Client: The target is an MmcQ/YjbR family DNA-binding protein from Bacillota: MLRHRHNRKWFAVVMEVPRCKLHLEGEGTVDVLNLKCEPLMIGPLRHEPGVLPAYHMNKEHWITILLDSPFPPETIRSLLDLSFDLTR

The starting nanobody is: QVQLVESGGGLVRPGGSLRLSCAASGSTSSIRSTGWYRQAPGKQRELVARILPTDLAFYADSVKGRFTISRDNAKNAVYLQMNSLKPEDTAVYYCNAIAGGRYREDYWGQGTQVTVSS

The two are predicted to dock like this:
Amino acid sequence: MLRHRHNRKWFAVVMEVPRCKLHLEGEGTVDVLNLKCEPLMIGPLRHEPGVLPAYHMNKEHWITILLDSPFPPETIRSLLDLSFDLTR
Amino acid sequence: QVQLVESGGGLVRPGGSLRLSCAASGSTSSIRSTGWYRQAPGKQRELVARILPTDLAFYADSVKGRFTISRDNAKNAVYLQMNSLKPEDTAVYYCNAIAGGRYREDYWGQGTQVTVSS
Repeated sequence: MLRHRHNRKWFAVVMEVPRCKLHLEGEGTVDVLNLKCEPLMIGPLRHEPGVLPAYHMNKEHWITILLDSPFPPETIRSLLDLSFDLTR
Repeated sequence: QVQLVESGGGLVRPGGSLRLSCAASGSTSSIRSTGWYRQAPGKQRELVARILPTDLAFYADSVKGRFTISRDNAKNAVYLQMNSLKPEDTAVYYCNAIAGGRYREDYWGQGTQVTVSS
């Protein structure tokens, strides 16, 4: 979990989640990353492979990314940058 | 280091079009995303559009359907096509790049004035 030092707001949350809780096929768990996003970004992002509606976060302001997915790592860094800015 | 140079601003009538360009130089391979911001007098700087390395693009609601952000990787350039311009689009437009490896670095251009007026 990543939190701003000055206001203690979360901007990135890593979780281990059962696949069934995410409506995914198969057994066991997956590692996910929750990131805060501008509401206007949520729709386009949710159409990308490996991006799900937010798990345990406000779905209007957060997304969930499957870390074991084809979603590009460089794009994850870009989204971390934006989440950091939104929660600053 | 990354340097950003905006161009393409100017005076245009309502309903007109402009195309802004942001040319990047220096350590451009370290750029993680590029965006356009704008600031009108007495207002806070606001995000207009942002493009990610996967060409996924995001737009403020106020410009959606009228503005298009695009990238030309061969030229290290990002563009903002602005159509159906309105007086409320009047602002200084800034190019922003977020870059760096381990440590995040923000780079800004000097800005280009867009004025939409009769």

Consultant: All structures and outcomes here are computed predictions, untested by experiment.

Client: Numbering each chain sequentially, what does p.Glu105Gly do in the binder's CDR3?

Consultant: The starting design cannot be placed reliably, so Glu105 has no known contacts. The replacement brings a large predicted gain and becomes the running best. Gly105 only grazes target Asp85 and Arg88. Removing an acid near Asp85 may relieve repulsion, or glycine may let the loop settle.

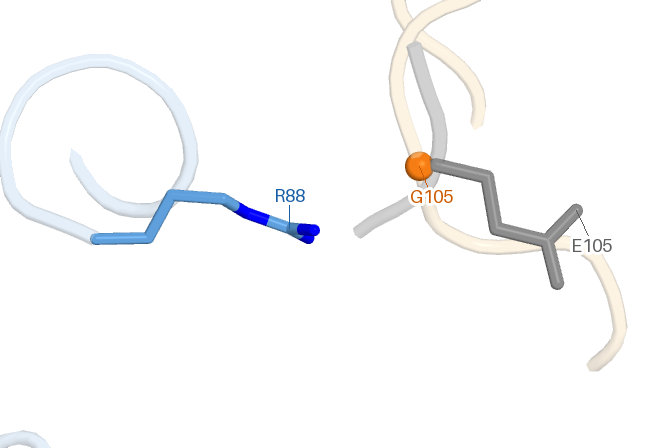
p.Glu105Gly near target Arg88, with the old binder laid onto the new pose; old side chains are gray, new ones orange and target residues blue. These views use one predicted model apiece and draw its polar contacts as dashes; only those that persist from model to model count as bonds in the text.

Client: What about p.Phe58Met in CDR2?

Consultant: Phe58 rests against target Leu40, Met41, Pro44 and Leu45. The modelled interface deteriorates sharply. Methionine keeps only Pro44, and binder Arg50 loses its salt bridge to target Glu38. A flexible chain probably covers this hydrophobic patch less well than a flat ring.

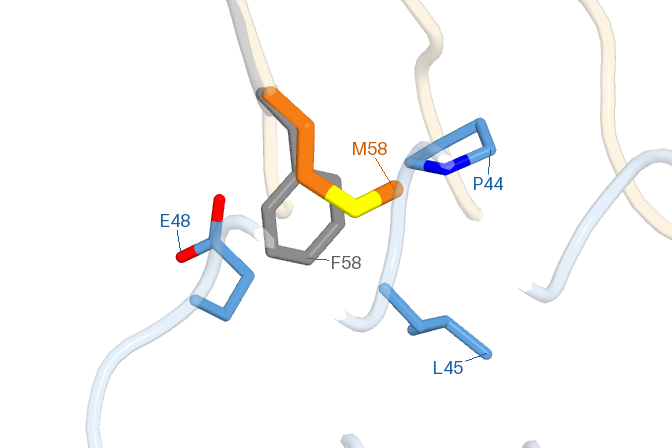
p.Phe58Met with target Pro44, Leu45 and Glu48, the old binder laid onto the new pose.

Client: And p.Phe58Tyr, at that same patch?

Consultant: It is predicted to be strongly deleterious. Tyrosine retains target Met41, Pro44 and Leu45 but loses Leu40. Its hydroxyl may be hard to accommodate among nonpolar side chains.

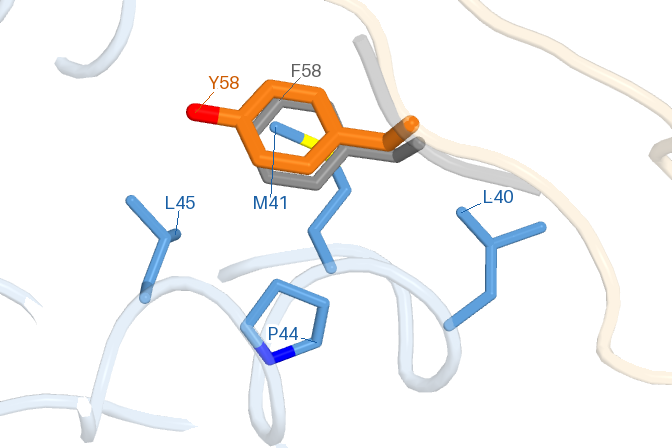
p.Phe58Tyr with target Leu40, Met41, Pro44 and Leu45.

Client: How does p.Asp106Ser fare in CDR3?

Consultant: Asp106 presses against target Asp85, acid against acid. The variant is expected to be a stronger binder and is carried forward. Serine merely brushes Asp85, so the likely benefit is relief from repulsion.

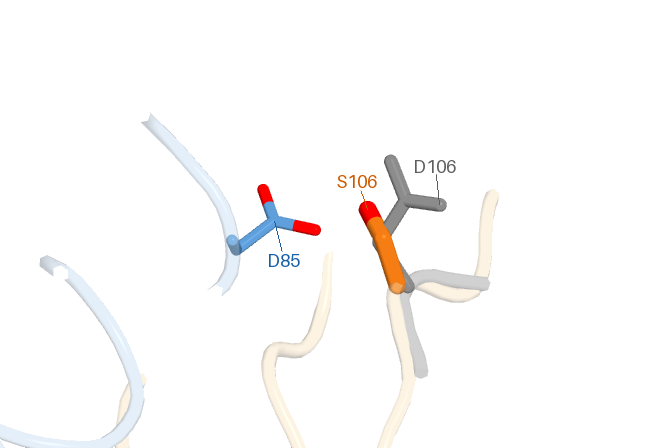
p.Asp106Ser with target Asp85.

Client: What about p.Pro53Asn + p.Thr54Tyr in CDR2?

Consultant: Pro53 lightly touches target Glu74 and Ser78, while Thr54 lies against Glu74 and hydrogen-bonds to Thr75. The pair is predicted to be neutral and is left behind. Asn53 hydrogen-bonds to target Ser78, and Tyr54 shifts to Pro72. New contacts may simply offset the old.

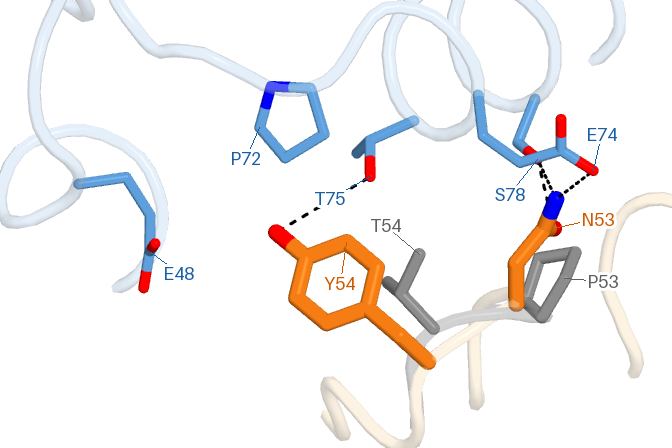
p.Pro53Asn + p.Thr54Tyr with target Glu48, Pro72, Glu74, Thr75 and Ser78.

Client: And p.Arg50Val?

Consultant: Arg50 forms a salt bridge with target Glu38 and leans on Met41 and Leu82. The prediction hardly moves, so arginine stays. Valine makes no lasting contact. Binder Tyr37 loses its hydrogen bond to target Glu38, and binder Ile98 leaves target Asp81, while binder Ser33 reaches target Leu82. These contacts do not readily explain the tolerance.

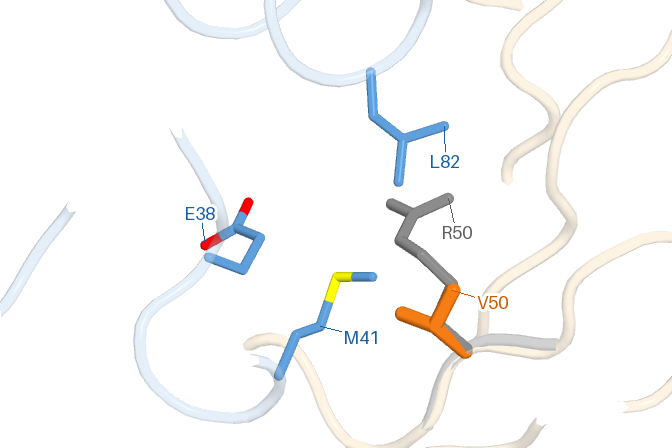
p.Arg50Val with target Glu38, Met41 and Leu82.

Client: What does p.Thr54Ser do?

Consultant: Thr54 still has its contact with target Glu74 and hydrogen bond to Thr75. The replacement is predicted to be neutral and is not kept. Serine only skims Thr75, suggesting that threonine's interactions contribute little.

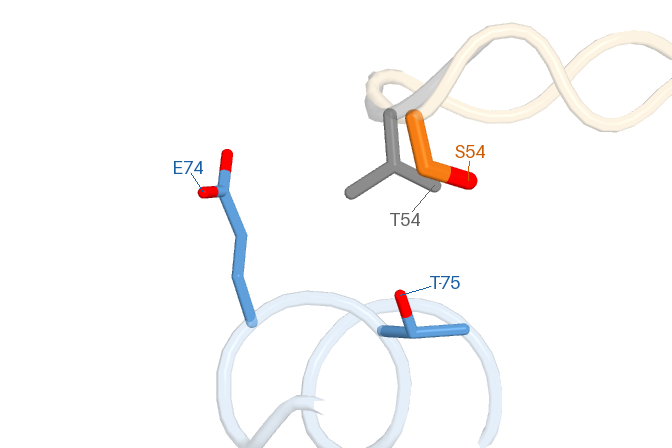
p.Thr54Ser with target Glu74 and Thr75.

Client: How about p.Ser33Ala in CDR1?

Consultant: Ser33 has no consistent target contact in the running best. The modelled interface improves, and alanine is kept. It settles against target Leu82, where a methyl group presumably suits the hydrophobic surface better than a hydroxyl.

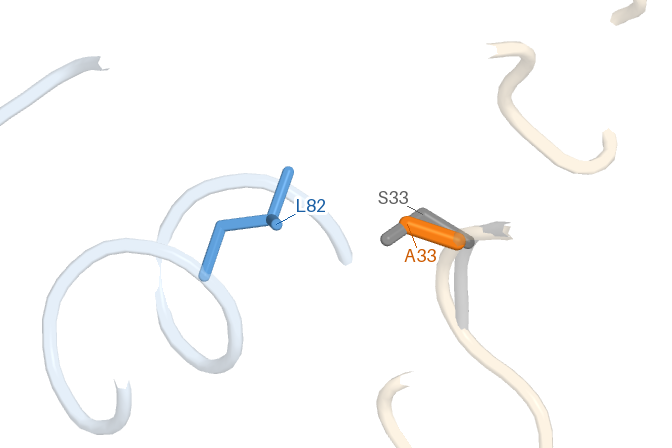
p.Ser33Ala with target Leu82.

Client: What does p.Phe58Met do in this background?

Consultant: Phe58 still covers target Leu40, Met41, Pro44 and Leu45. The result is a predicted loss. Methionine reaches Met41 and Pro44 but neither leucine, again suggesting incomplete coverage. Nearby, binder Pro53 closes on target Ser78, and binder Thr54 leaves target Glu74.

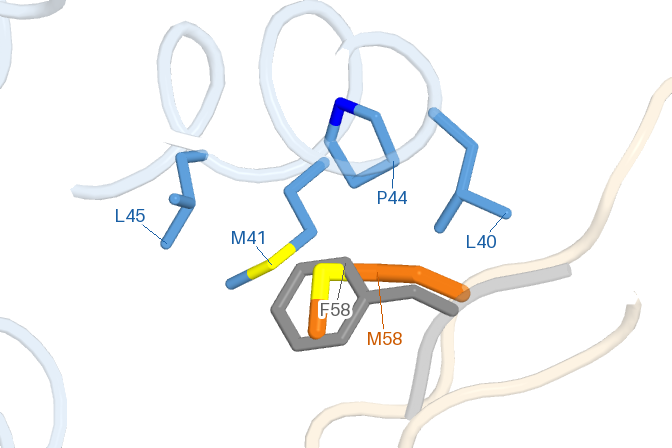
p.Phe58Met with target Leu40, Met41, Pro44 and Leu45.

Client: And p.Tyr59Pro, next door?

Consultant: Tyr59 only grazes target Leu40. The modelled interface is about as good as before, so tyrosine remains. Proline grazes Leu40 too. Binder Leu52 gains target Met41, while binder Tyr37, Leu56 and Ile98 lose target Glu38, Glu48 and Asp81, respectively. Position 59 itself seems peripheral.

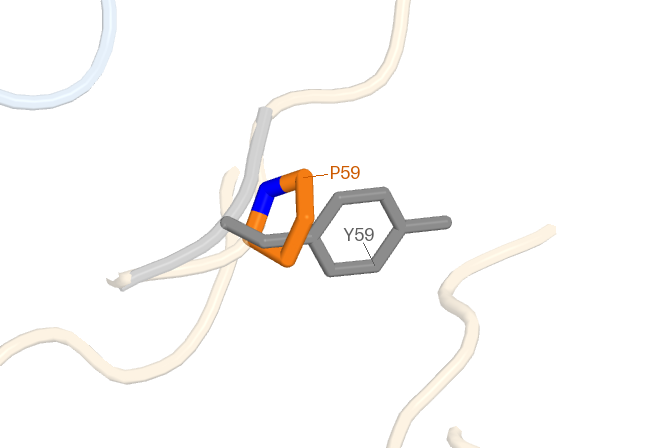
p.Tyr59Pro, with no target residue near enough to draw.

Client: What about p.Pro53Asp + p.Leu56Met?

Consultant: Pro53 brushes target Glu74 and Ser78, and Leu56 rests on target Glu48. Together the replacements are predicted to be beneficial, and both join the running best. Asp53 forms a salt bridge with target Arg77 and a hydrogen bond to Ser78. Met56 stays on target Glu48, and binder Leu52 gains target Leu79.

In exchange, binder Arg32 loses a backbone hydrogen bond to target Ser78, binder Tyr37 its bond to target Glu38, and binder Arg50 its contact with target Leu82. The new charge pair is a plausible cause, but this variant cannot separate the replacements.

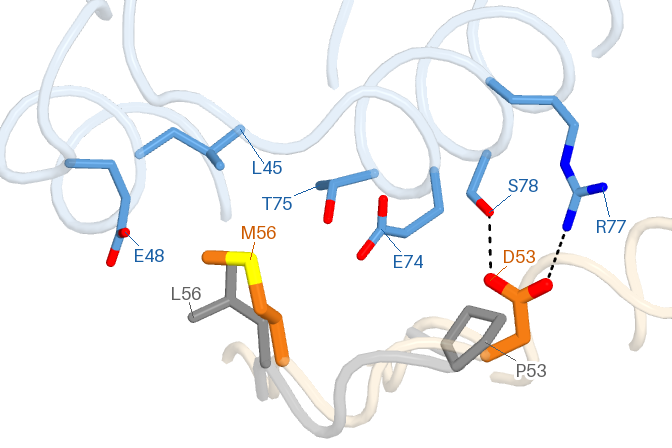
p.Pro53Asp + p.Leu56Met with target Leu45, Glu48, Glu74, Thr75, Arg77 and Ser78.

Client: What happens with p.Asp53Gly?

Consultant: Asp53 engages target Arg77 and Ser78. This variant is expected to be a weaker binder. Glycine only skims Ser78. Binder Arg32 regains its backbone bond to target Ser78 but leaves Arg77, and binder Leu52 leaves target Leu79. With Met56 unchanged, this suggests aspartate itself contributes.

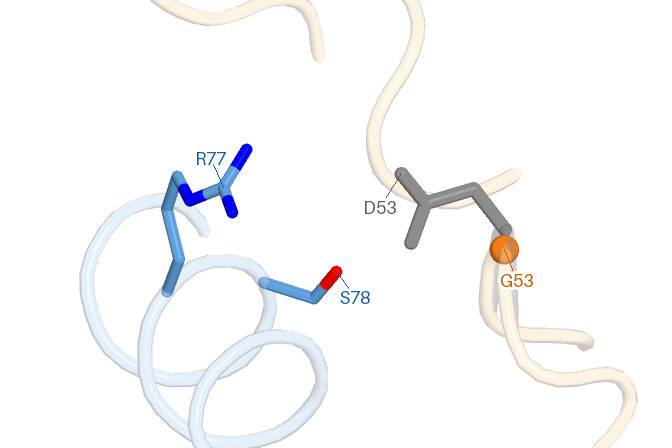
p.Asp53Gly with target Arg77 and Ser78.

Client: And p.Tyr59Asn?

Consultant: Tyr59 has just its light touch on target Leu40. The predicted effect is neutral, and the running best stands. Asparagine touches Leu40 just as lightly, consistent with a position at the interface's edge.

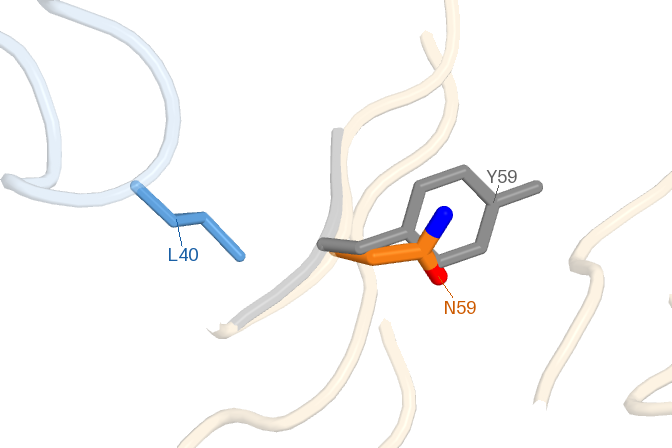
p.Tyr59Asn with target Leu40.

Client: How does p.Arg32Leu + p.Phe58Tyr fare?

Consultant: Arg32 lies along target Arg77, Ser78 and Asp81, forming a salt bridge with Asp81 despite Arg77's nearby positive charge. Phe58 occupies its hydrophobic patch. The pair gives a large predicted loss. Leu32 keeps only a contact with target Asp81, without charge pairing, while Tyr58 touches the whole patch.

Tyrosine alone was already strongly deleterious in the predictions, so the cost of losing Arg32 is unknown. Its hydroxyl could carry a penalty even with the contacts preserved.

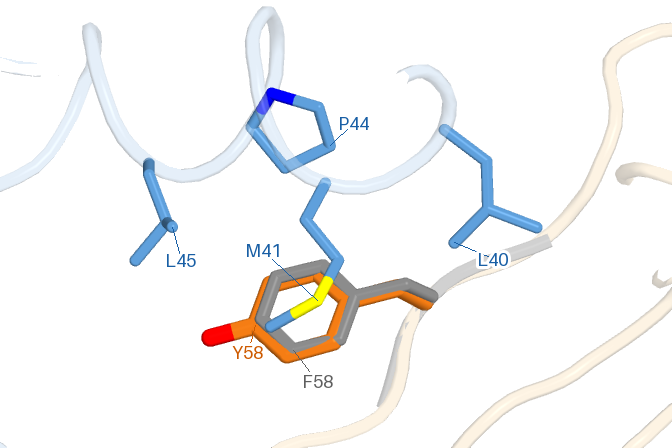
p.Phe58Tyr with target Leu40, Met41, Pro44 and Leu45.

Client: What about p.Asp53Lys?

Consultant: Asp53 pairs with target Arg77 and hydrogen-bonds to Ser78. The modelled interface deteriorates. Lysine only brushes Ser78, and binder Arg32 and Leu52 shift as they did with glycine. Binder Arg50 and Ile98 recover target Leu82 and Asp81, respectively, without making up the difference. Since glycine also falls short, losing aspartate's interactions is a likelier explanation than repulsion alone.

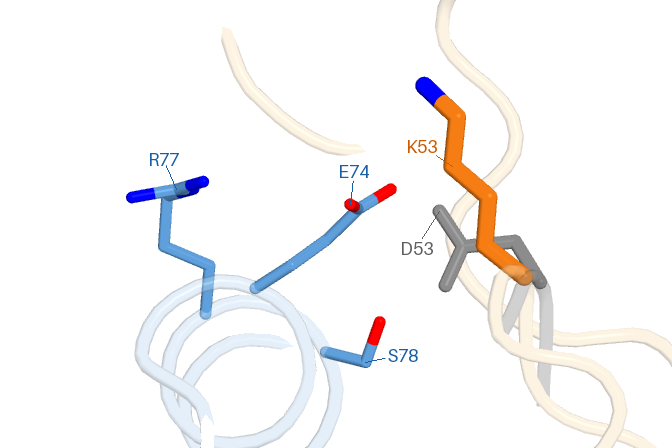
p.Asp53Lys with target Glu74, Arg77 and Ser78.

Client: And p.Met56Arg?

Consultant: Met56 rests against target Glu48. The replacement is predicted to be neutral, so methionine stays. Arginine forms a salt bridge with Glu48, and both touches and hydrogen-bonds to target Thr75. The cost of shedding water from these polar groups may cancel their benefit.

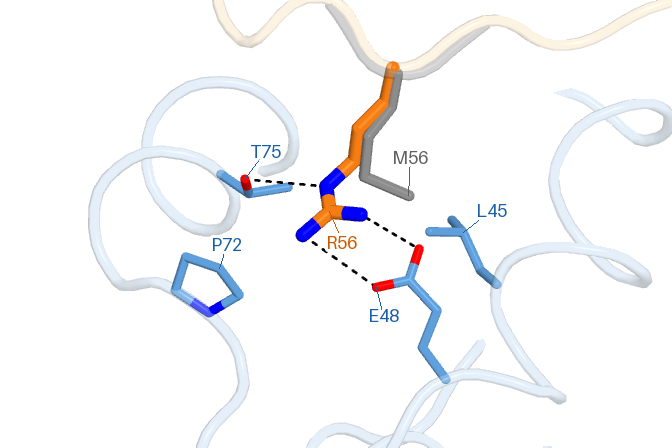
p.Met56Arg with target Leu45, Glu48, Pro72 and Thr75.

Client: Which design is best overall?

Consultant: The one carrying p.Ser33Ala + p.Pro53Asp + p.Leu56Met + p.Glu105Gly + p.Asp106Ser. It shows a large predicted gain over the start and has a confidently modelled interface.

Its sequence is: QVQLVESGGGLVRPGGSLRLSCAASGSTSSIRATGWYRQAPGKQRELVARILDTDMAFYADSVKGRFTISRDNAKNAVYLQMNSLKPEDTAVYYCNAIAGGRYRGSYWGQGTQVTVSS

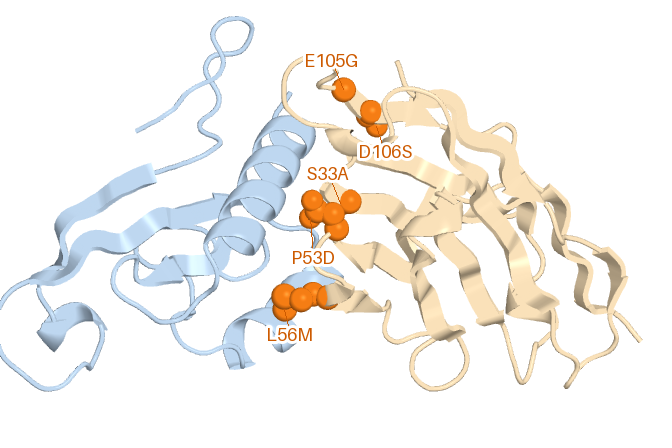
The final complex, with the target pale blue, the binder pale orange and side chains that differ from the start as orange spheres.

Client: What does this target want from a binder?

Consultant: The predictions favor phenylalanine at binder position 58, covering the hydrophobic patch of target Leu40, Met41, Pro44 and Leu45. They favor aspartate at 53, meeting target Arg77 and Ser78, and a small nonpolar residue at 33 beside target Leu82. Near target Asp85, they prefer small, uncharged residues at binder positions 105 and 106.

The final model also pairs binder Arg32 and Arg104 with target Asp81. Binder Leu47 lies against target Glu38 and Leu40, binder Leu52 against target Leu79, and binder Ile98 against target Leu82 and Asp85. No variant tests these individually. Binder positions 50, 54, 56 and 59 tolerate the replacements tried, so a salt bridge does not guarantee a predicted gain.

The predictions argue against methionine or tyrosine at binder position 58, glycine or lysine at 53, and acidic side chains facing target Asp85.